Shaping a nanobody against a Nostocaceae PH domain-containing protein

The target is a PH domain-containing protein from Nostocaceae, possibly just one domain of it, and the binder is a nanobody. Structures and outcomes here are computed rather than measured, so every statement about binding is a prediction from a modeled interface.

Target sequence: MKYWRIEGTYLVYIELDYDVPLQFIFTEERLSQWVQHLSEKRWGTPEVIDEFFNAASTWMIQHQKDKVFV

Starting nanobody: QVQLVESGGGLVQAGGSLRLSCTASGRTSGIQITAWFRQAPGKERDRVSAITWSSGTTWYHDSVKGRFTISRDNAKNTVYLQMNSLKPEDTAVYYCAALVLRYGGRVTISRYWGQGTQVTVSS

A model of the two together, with the target as the first chain:
């Protein structure tokens, strides 16, 4: 990943150490809320958001199997 | 808009196999997850399997693990569900769904559904 790293249960924006708690992203609605929130950041470019969405979606499938597409 | 079309359903004897296809068309750049759901008469729609488009990470409901395999062909915008060792309880309408990230004026996530394909497993 170019913009984000995984640290424990957090997705961390590398340049600023901005933390996103993945364990609370267990629904499509919550994922959408985070995408909207990040898009409001000065650094929330389409490239940053696309990588975030890919990483968070992958984490949801790997760790919250019973809640995929909730 | 994204359109999803399922195919490959049909009638099969228990122990048999079917391969479902889900082909995406329209504005497909942004599809992140494709999943299979199924709905038997009088029941809620249940999750069957899912795959991420970028990494190919898969998930399976416990009732289908070892029997079903989800895969993708990005060149064809198609996701497959290979169903082996089919049982009468697998009988349902199978739907594919996609979760899509879009960068129109505001950033949005949308869910799209296919029309469904009937799978019937006779004993």
């Amino acid at each position: 990943m170019k913009y984000w790293r995984i640290e424990g249960t957090y997705l961390v924006y590398i340049e600023l150490d901005y933390d996103v708690p993945l364990q609370f992203i267990f629904t499509e609605e919550r994922l959408s809320q985070w995408v909207q929130h990040l898009s409001e950041k000065r650094w929330g470019t389409p490239e940053v958001i696309d990588e975030f969405f890919n990483a968070a979606s992958t984490w949801m499938i790997q760790h919250q199997k019973d809640k995929v597409f909730v | 808009q994204v359109q999803l079309v399922e195919s490959g359903g049909g009638l099969v004897q228990a122990g048999g196999s079917l391969r479902l296809s889900c082909t995406a068309s329209g504005r497909t750049s942004g599809i992140q997850i494709t999943a299979w759901f199924r709905q038997a008469p009088g029941k809620e729609r249940d999750r069957v399997s899912a795959i991420t488009w970028s990494s190919g990470t898969t998930w399976y409901h416990d009732s289908v693990k070892g029997r079903f395999t989800i895969s993708r062909d990005n060149a064809k915008n198609t996701v497959y569900l290979q169903m082996n060792s089919l049982k009468p309880e697998d009988t349902a309408v199978y739907y594919c769904a996609a979760l899509v990230l879009r960068y129109g004026g505001r950033v949005t996530i949308s869910r799209y559904w296919g029309q469904g394909t009937q799978v019937t497993v006779s004993s």

The target site runs across helices from Glu28 to Gln62 and into a loop ending at Val70, mixing nonpolar side chains with acidic and polar ones. Numbering is sequential along each chain, not by an antibody scheme. All mutations are in the nanobody, and each candidate is built on and compared with the current lead, the best design so far.

What does V107S+I109N do in CDR3?

Result: Predicted affinity decreases sharply, and no reliable binding pose emerges. Val107 originally lies against the target's Val35 and Ser39, and Ile109 against its Leu31, Ser32 and Phe53. Polar replacements probably cover this largely nonpolar surface poorly.

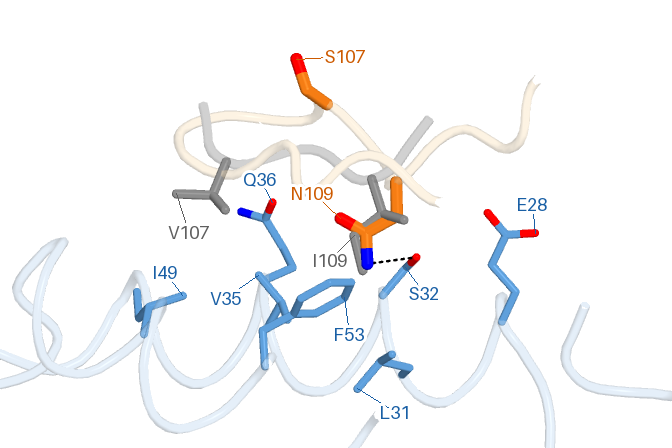
I109N and V107S near target Leu31, Val35 and Phe53, with old side chains gray, new ones orange and target residues blue. Only one of the repeated predictions is pictured each time, with dashes for its possible hydrogen bonds; the text counts only contacts that most of the models share.

How does A98G+I109N fare?

Result: The pair is computed to be strongly unfavorable, again without a dependable pose. Ala98 has no steady target contact, so suspicion falls on the shared asparagine near target Phe53, though glycine could also loosen CDR3.

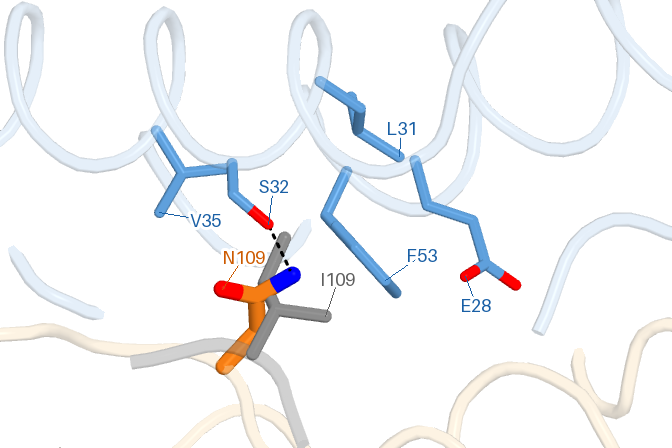
I109N beside target Leu31, Ser32 and Phe53.

What about L99R+T108H, also in CDR3?

Result: Predicted affinity is lower. Leu99 touches target Glu28 and Phe69; arginine forms a salt bridge with Glu28 and trades Phe69 for Phe53 and Val70. His108 loses threonine's faint contact with target Gln36. Binder Ile33 also leaves Phe69, so disturbed packing may offset the new charge pair.

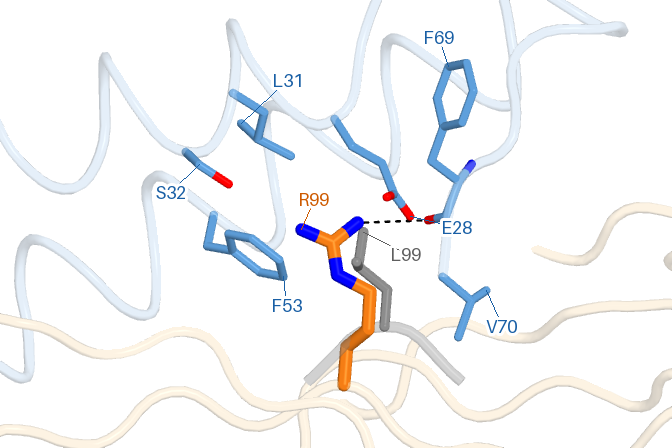
L99R among target Glu28, Phe53, Phe69 and Val70.

What follows from Q32R+Y103L+I109V?

Result: Predicted affinity increases greatly, and this candidate becomes the current lead. In CDR1, Arg32 keeps glutamine's contacts with target Phe53 and Asn54 and adds a salt bridge to Asp50. Leu103 gives up tyrosine's hydrogen bonds but still covers target Pro46, Ile49 and Asp50. Val109 leaves target Leu31 while staying on Ser32 and Phe53. The salt bridge is a plausible contributor, but no mutation is tested alone.

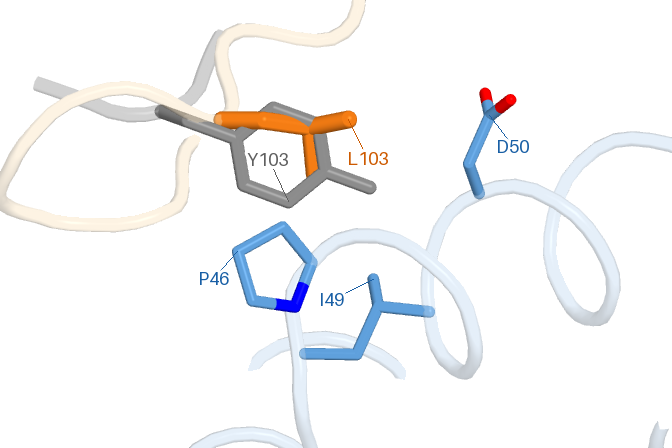
Y103L against target Pro46, Ile49 and Asp50.

How does T52Y+S55N+R111T compare?

Result: Predicted affinity is much lower. In CDR2, Tyr52 reaches target Ser57 and Ile61, while Asn55, like serine, only grazes target Thr58. In CDR3, Thr111 abandons arginine's salt bridge to target Glu28. Binder Arg32 and Ser54 also lose contacts with target Asn54, suggesting that the bulky ring shifts its neighbors.

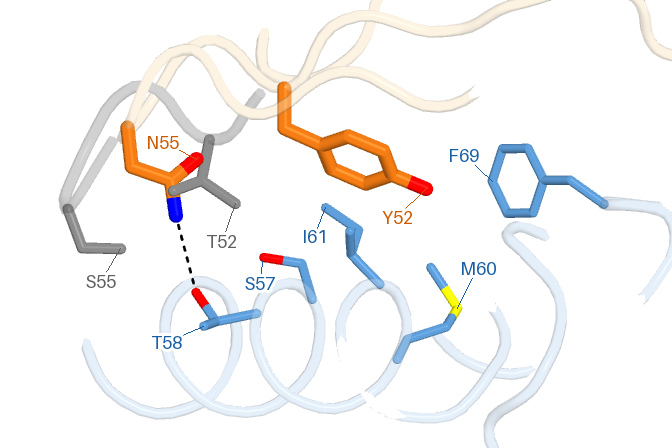
T52Y and S55N near target Ser57, Thr58 and Ile61.

What happens with S54D+S55I+L99K?

Result: The combination is computed to be very unfavorable. Lys99 gains a salt bridge to target Glu28, while Asp54 and Ile55 add no partners, and binder Trp59 and Val107 slip off target Ile61 and Ile49, respectively. Burying charge where leucine meets target Phe53 may cost more than the bridge repays.

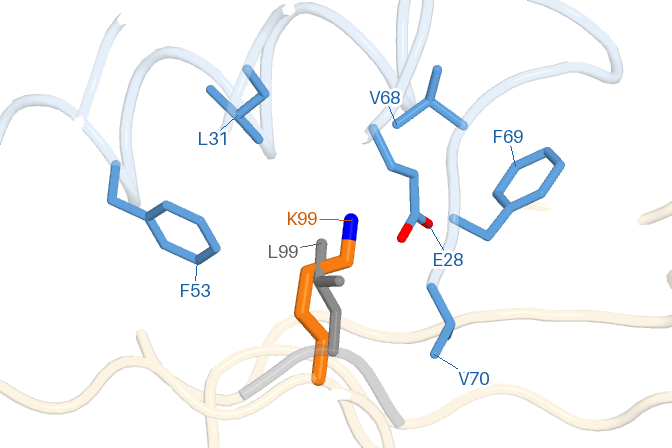
L99K near target Glu28, Phe53 and Val70.

What is the effect of S54T+V109W?

Result: Predicted affinity decreases steeply, and the model finds no trustworthy pose. Threonine is a modest change beside target Asn54. Tryptophan is the likelier problem, since it may not fit where valine sits against target Ser32 and Phe53.

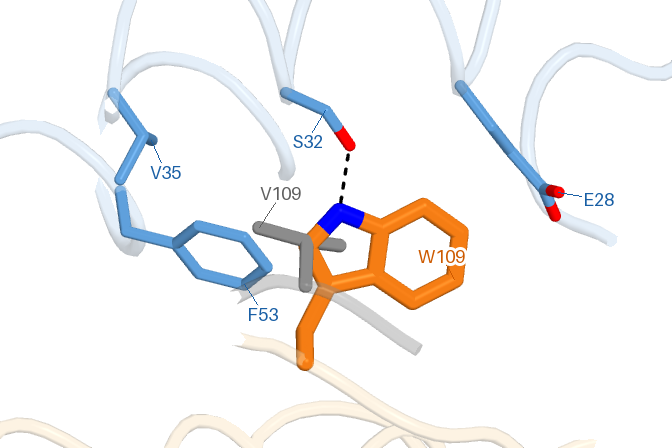
V109W beside target Ser32, Val35 and Phe53.

Where does I33V+L103F+R111N land?

Result: Predicted affinity is about the same, and the current lead stays. In CDR1, Val33 keeps target Phe69 but loses Ser57 and Ile61. Phe103 covers the same patch as leucine, and Asn111 replaces the salt bridge to target Glu28 with hydrogen bonds. That bridge appears dispensable when other bonds stand in.

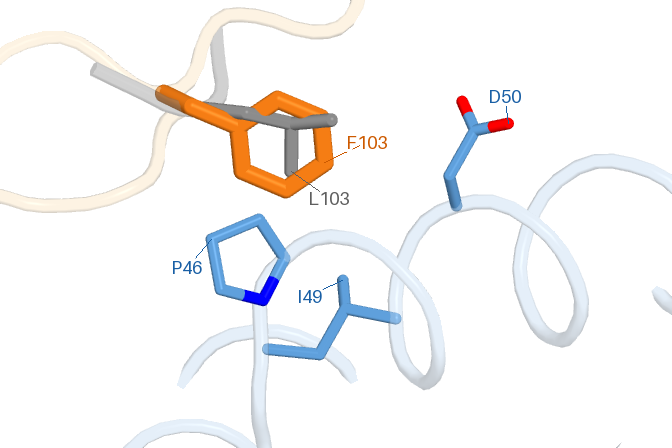
L103F over target Pro46, Ile49 and Asp50.

What does I33F+T58Q+L99K bring?

Result: Predicted affinity is far lower. Phe33 retains target Ser57 and Phe69 but loses Ile61, which CDR2's Gln58, like threonine, only brushes. Lys99 again pairs with target Glu28. Since valine at 33 also loses Ile61 in a candidate that holds level, the ring's bulk or the charge at 99 is a likelier explanation.

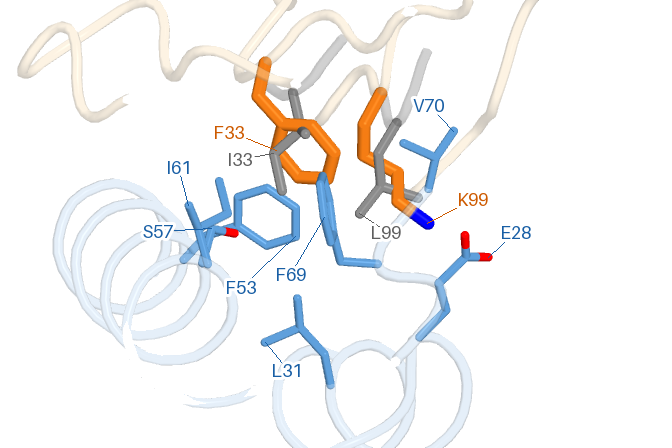
I33F and L99K near target Glu28, Phe53, Ser57 and Phe69.

How does I33M+V107L perform?

Result: These mutations are computed to be highly unfavorable. Met33 keeps isoleucine's partners. Leu107 loses target Val35 but gains a backbone hydrogen bond to Gln36, and binder Leu103 lifts off target Ile49. Leucine may crowd this spot, though the contacts hardly explain so large a drop.

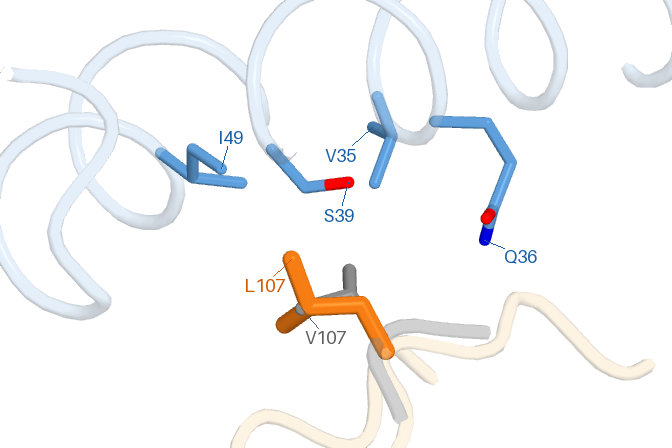
V107L near target Val35, Gln36, Ser39 and Ile49.

What comes of R32Y+S54T+T58V?

Result: Predicted affinity decreases. Tyr32 stays on target Phe53 but offers Asp50 a hydrogen bond in place of a salt bridge. Thr54 gains a hydrogen bond to target Asn54, and Val58 remains peripheral. The target's aspartate seems to prefer a positive partner.

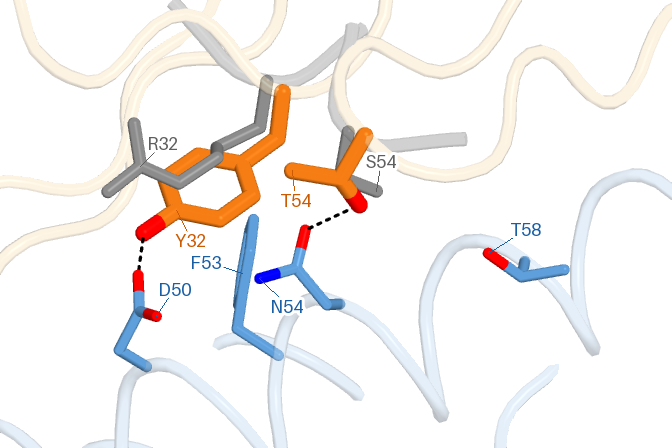
R32Y and S54T beside target Asp50, Phe53 and Asn54.

What changes with I33R+R111K?

Result: Predicted affinity is higher, making this the current lead, with the earlier Q32R+Y103L+I109V retained. Arg33 keeps target Ser57 and Ile61, exchanges Phe69 for Met60 and Val70, and hydrogen-bonds to Val70's backbone. Lys111 preserves the salt bridge to target Glu28 and also touches Val70, as binder Ala35 and Phe37 now do. Together the mutations appear to secure the target's terminal loop, arginine supplying both a nonpolar stem and a polar tip.

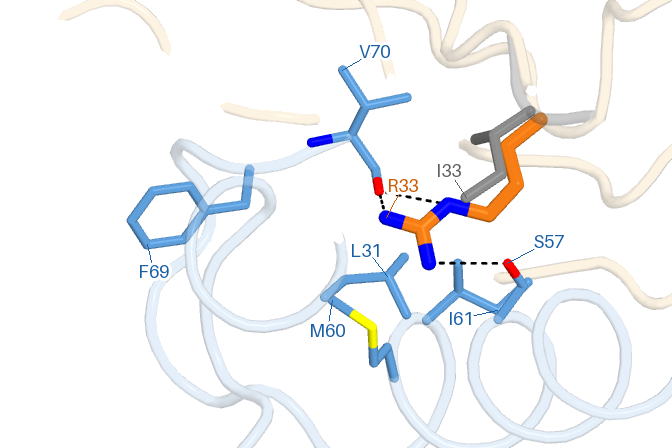
I33R among target Ser57, Met60, Ile61 and Val70.

How does A35F+L99E turn out?

Result: Predicted affinity decreases drastically, with no credible pose. Phenylalanine may crowd target Val70, which CDR1's small Ala35 touches, while Glu99 would put negative charge beside target Glu28. Either could be responsible.

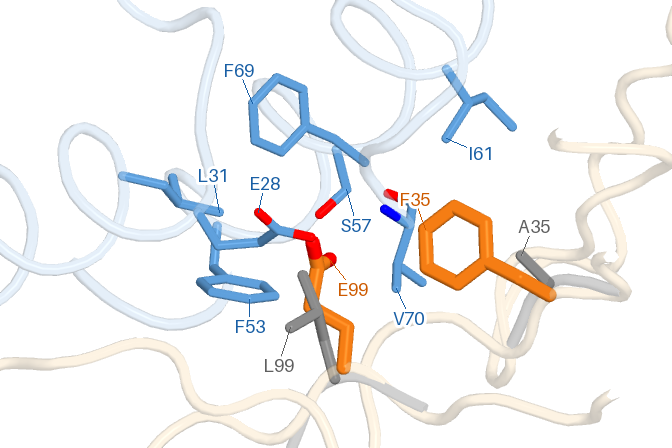
L99E and A35F, laid onto the earlier design's pose, near target Glu28, Phe69 and Val70.

What does R33N+A50R+T58V yield?

Result: Predicted affinity is essentially unchanged, so the current lead stands. Asn33 keeps the hydrogen bond to target Val70's backbone but loses Ser57, Met60 and Ile61. In CDR2, Arg50 retains alanine's contact with Ile61 and bonds to Ser57 and Val70's backbone, apparently taking over part of Arg33's role. Val58 has no steady contact.

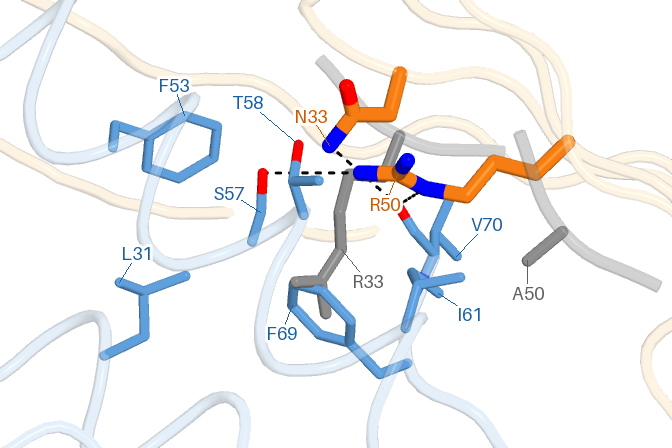
R33N and A50R near target Ser57, Ile61 and Val70.

What happens under R32I+L103I?

Result: The pair is computed to be severely unfavorable, and no convincing pose forms. Ile32 cannot make arginine's salt bridge to target Asp50. Ile103 branches closer to the backbone than leucine and may fit less well over target Pro46 and Ile49.

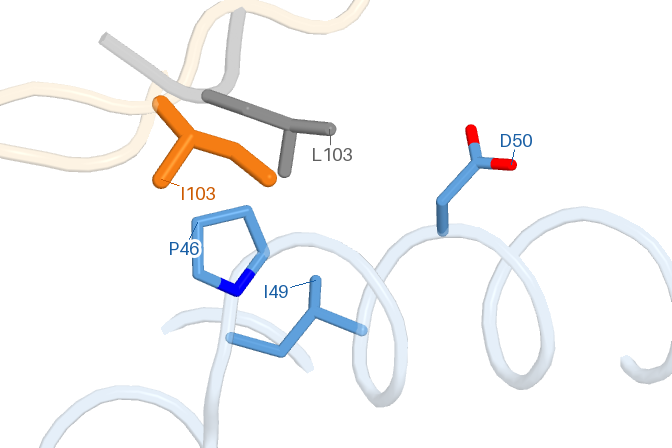
L103I beside target Pro46, Ile49 and Asp50.

How does R33L+V109T do?

Result: Predicted affinity is substantially lower. Leu33 touches target Ile61 and Phe69 but loses Ser57, Met60 and the bond to Val70; binder Ala35 also shifts from Val70 to Phe69. Thr109 keeps valine's contacts and adds a hydrogen bond to target Ser32. The loop's altered seating, or a hydroxyl beside target Phe53, may outweigh that gain.

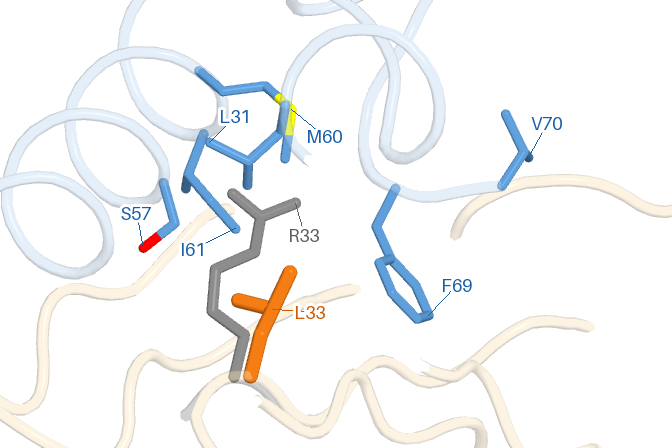
R33L near target Ile61, Phe69 and Val70.

The best design overall carries Q32R+I33R+Y103L+I109V+R111K. Its modeled interface is confident, and its predicted affinity is far higher than the starting nanobody's.

Final nanobody: QVQLVESGGGLVQAGGSLRLSCTASGRTSGIRRTAWFRQAPGKERDRVSAITWSSGTTWYHDSVKGRFTISRDNAKNTVYLQMNSLKPEDTAVYYCAALVLRLGGRVTVSKYWGQGTQVTVSS

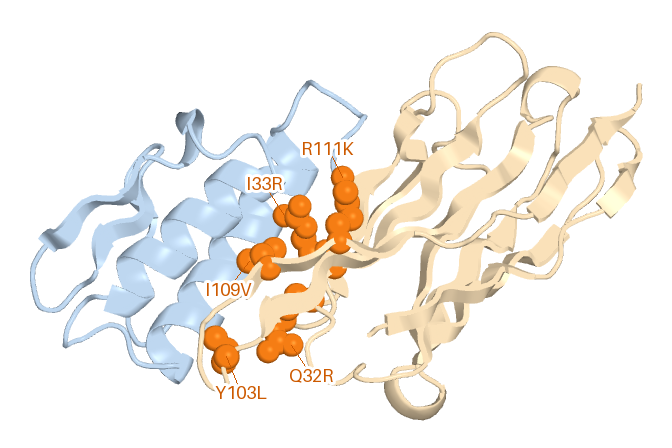
The final complex, with the target pale blue, the binder pale orange and side chains that differ from the start as orange spheres.

What does this target want from a binder? Because mutations come in groups, preferences at single positions are inferences. On the helices, the predictions favor arginine at binder position 32 for target Asp50, leucine or perhaps phenylalanine at 103 over Pro46 and Ile49, and compact nonpolar side chains such as valine at 107 and 109 for Val35 and Phe53. Toward the terminal loop, they favor arginine at 33 to reach Val70's backbone, a small residue at 35, and leucine at 99, with lysine or another hydrogen-bond donor that reaches Glu28 at 111. Binder Phe37, Arg47 and Trp59, never varied, also hold that loop.

The predictions argue against either charge at 99, polar or larger replacements at 107 and 109, and aromatic bulk at 33, 35 or 52. A new salt bridge or hydrogen bond does not ensure higher predicted affinity, so the surrounding packing deserves equal attention.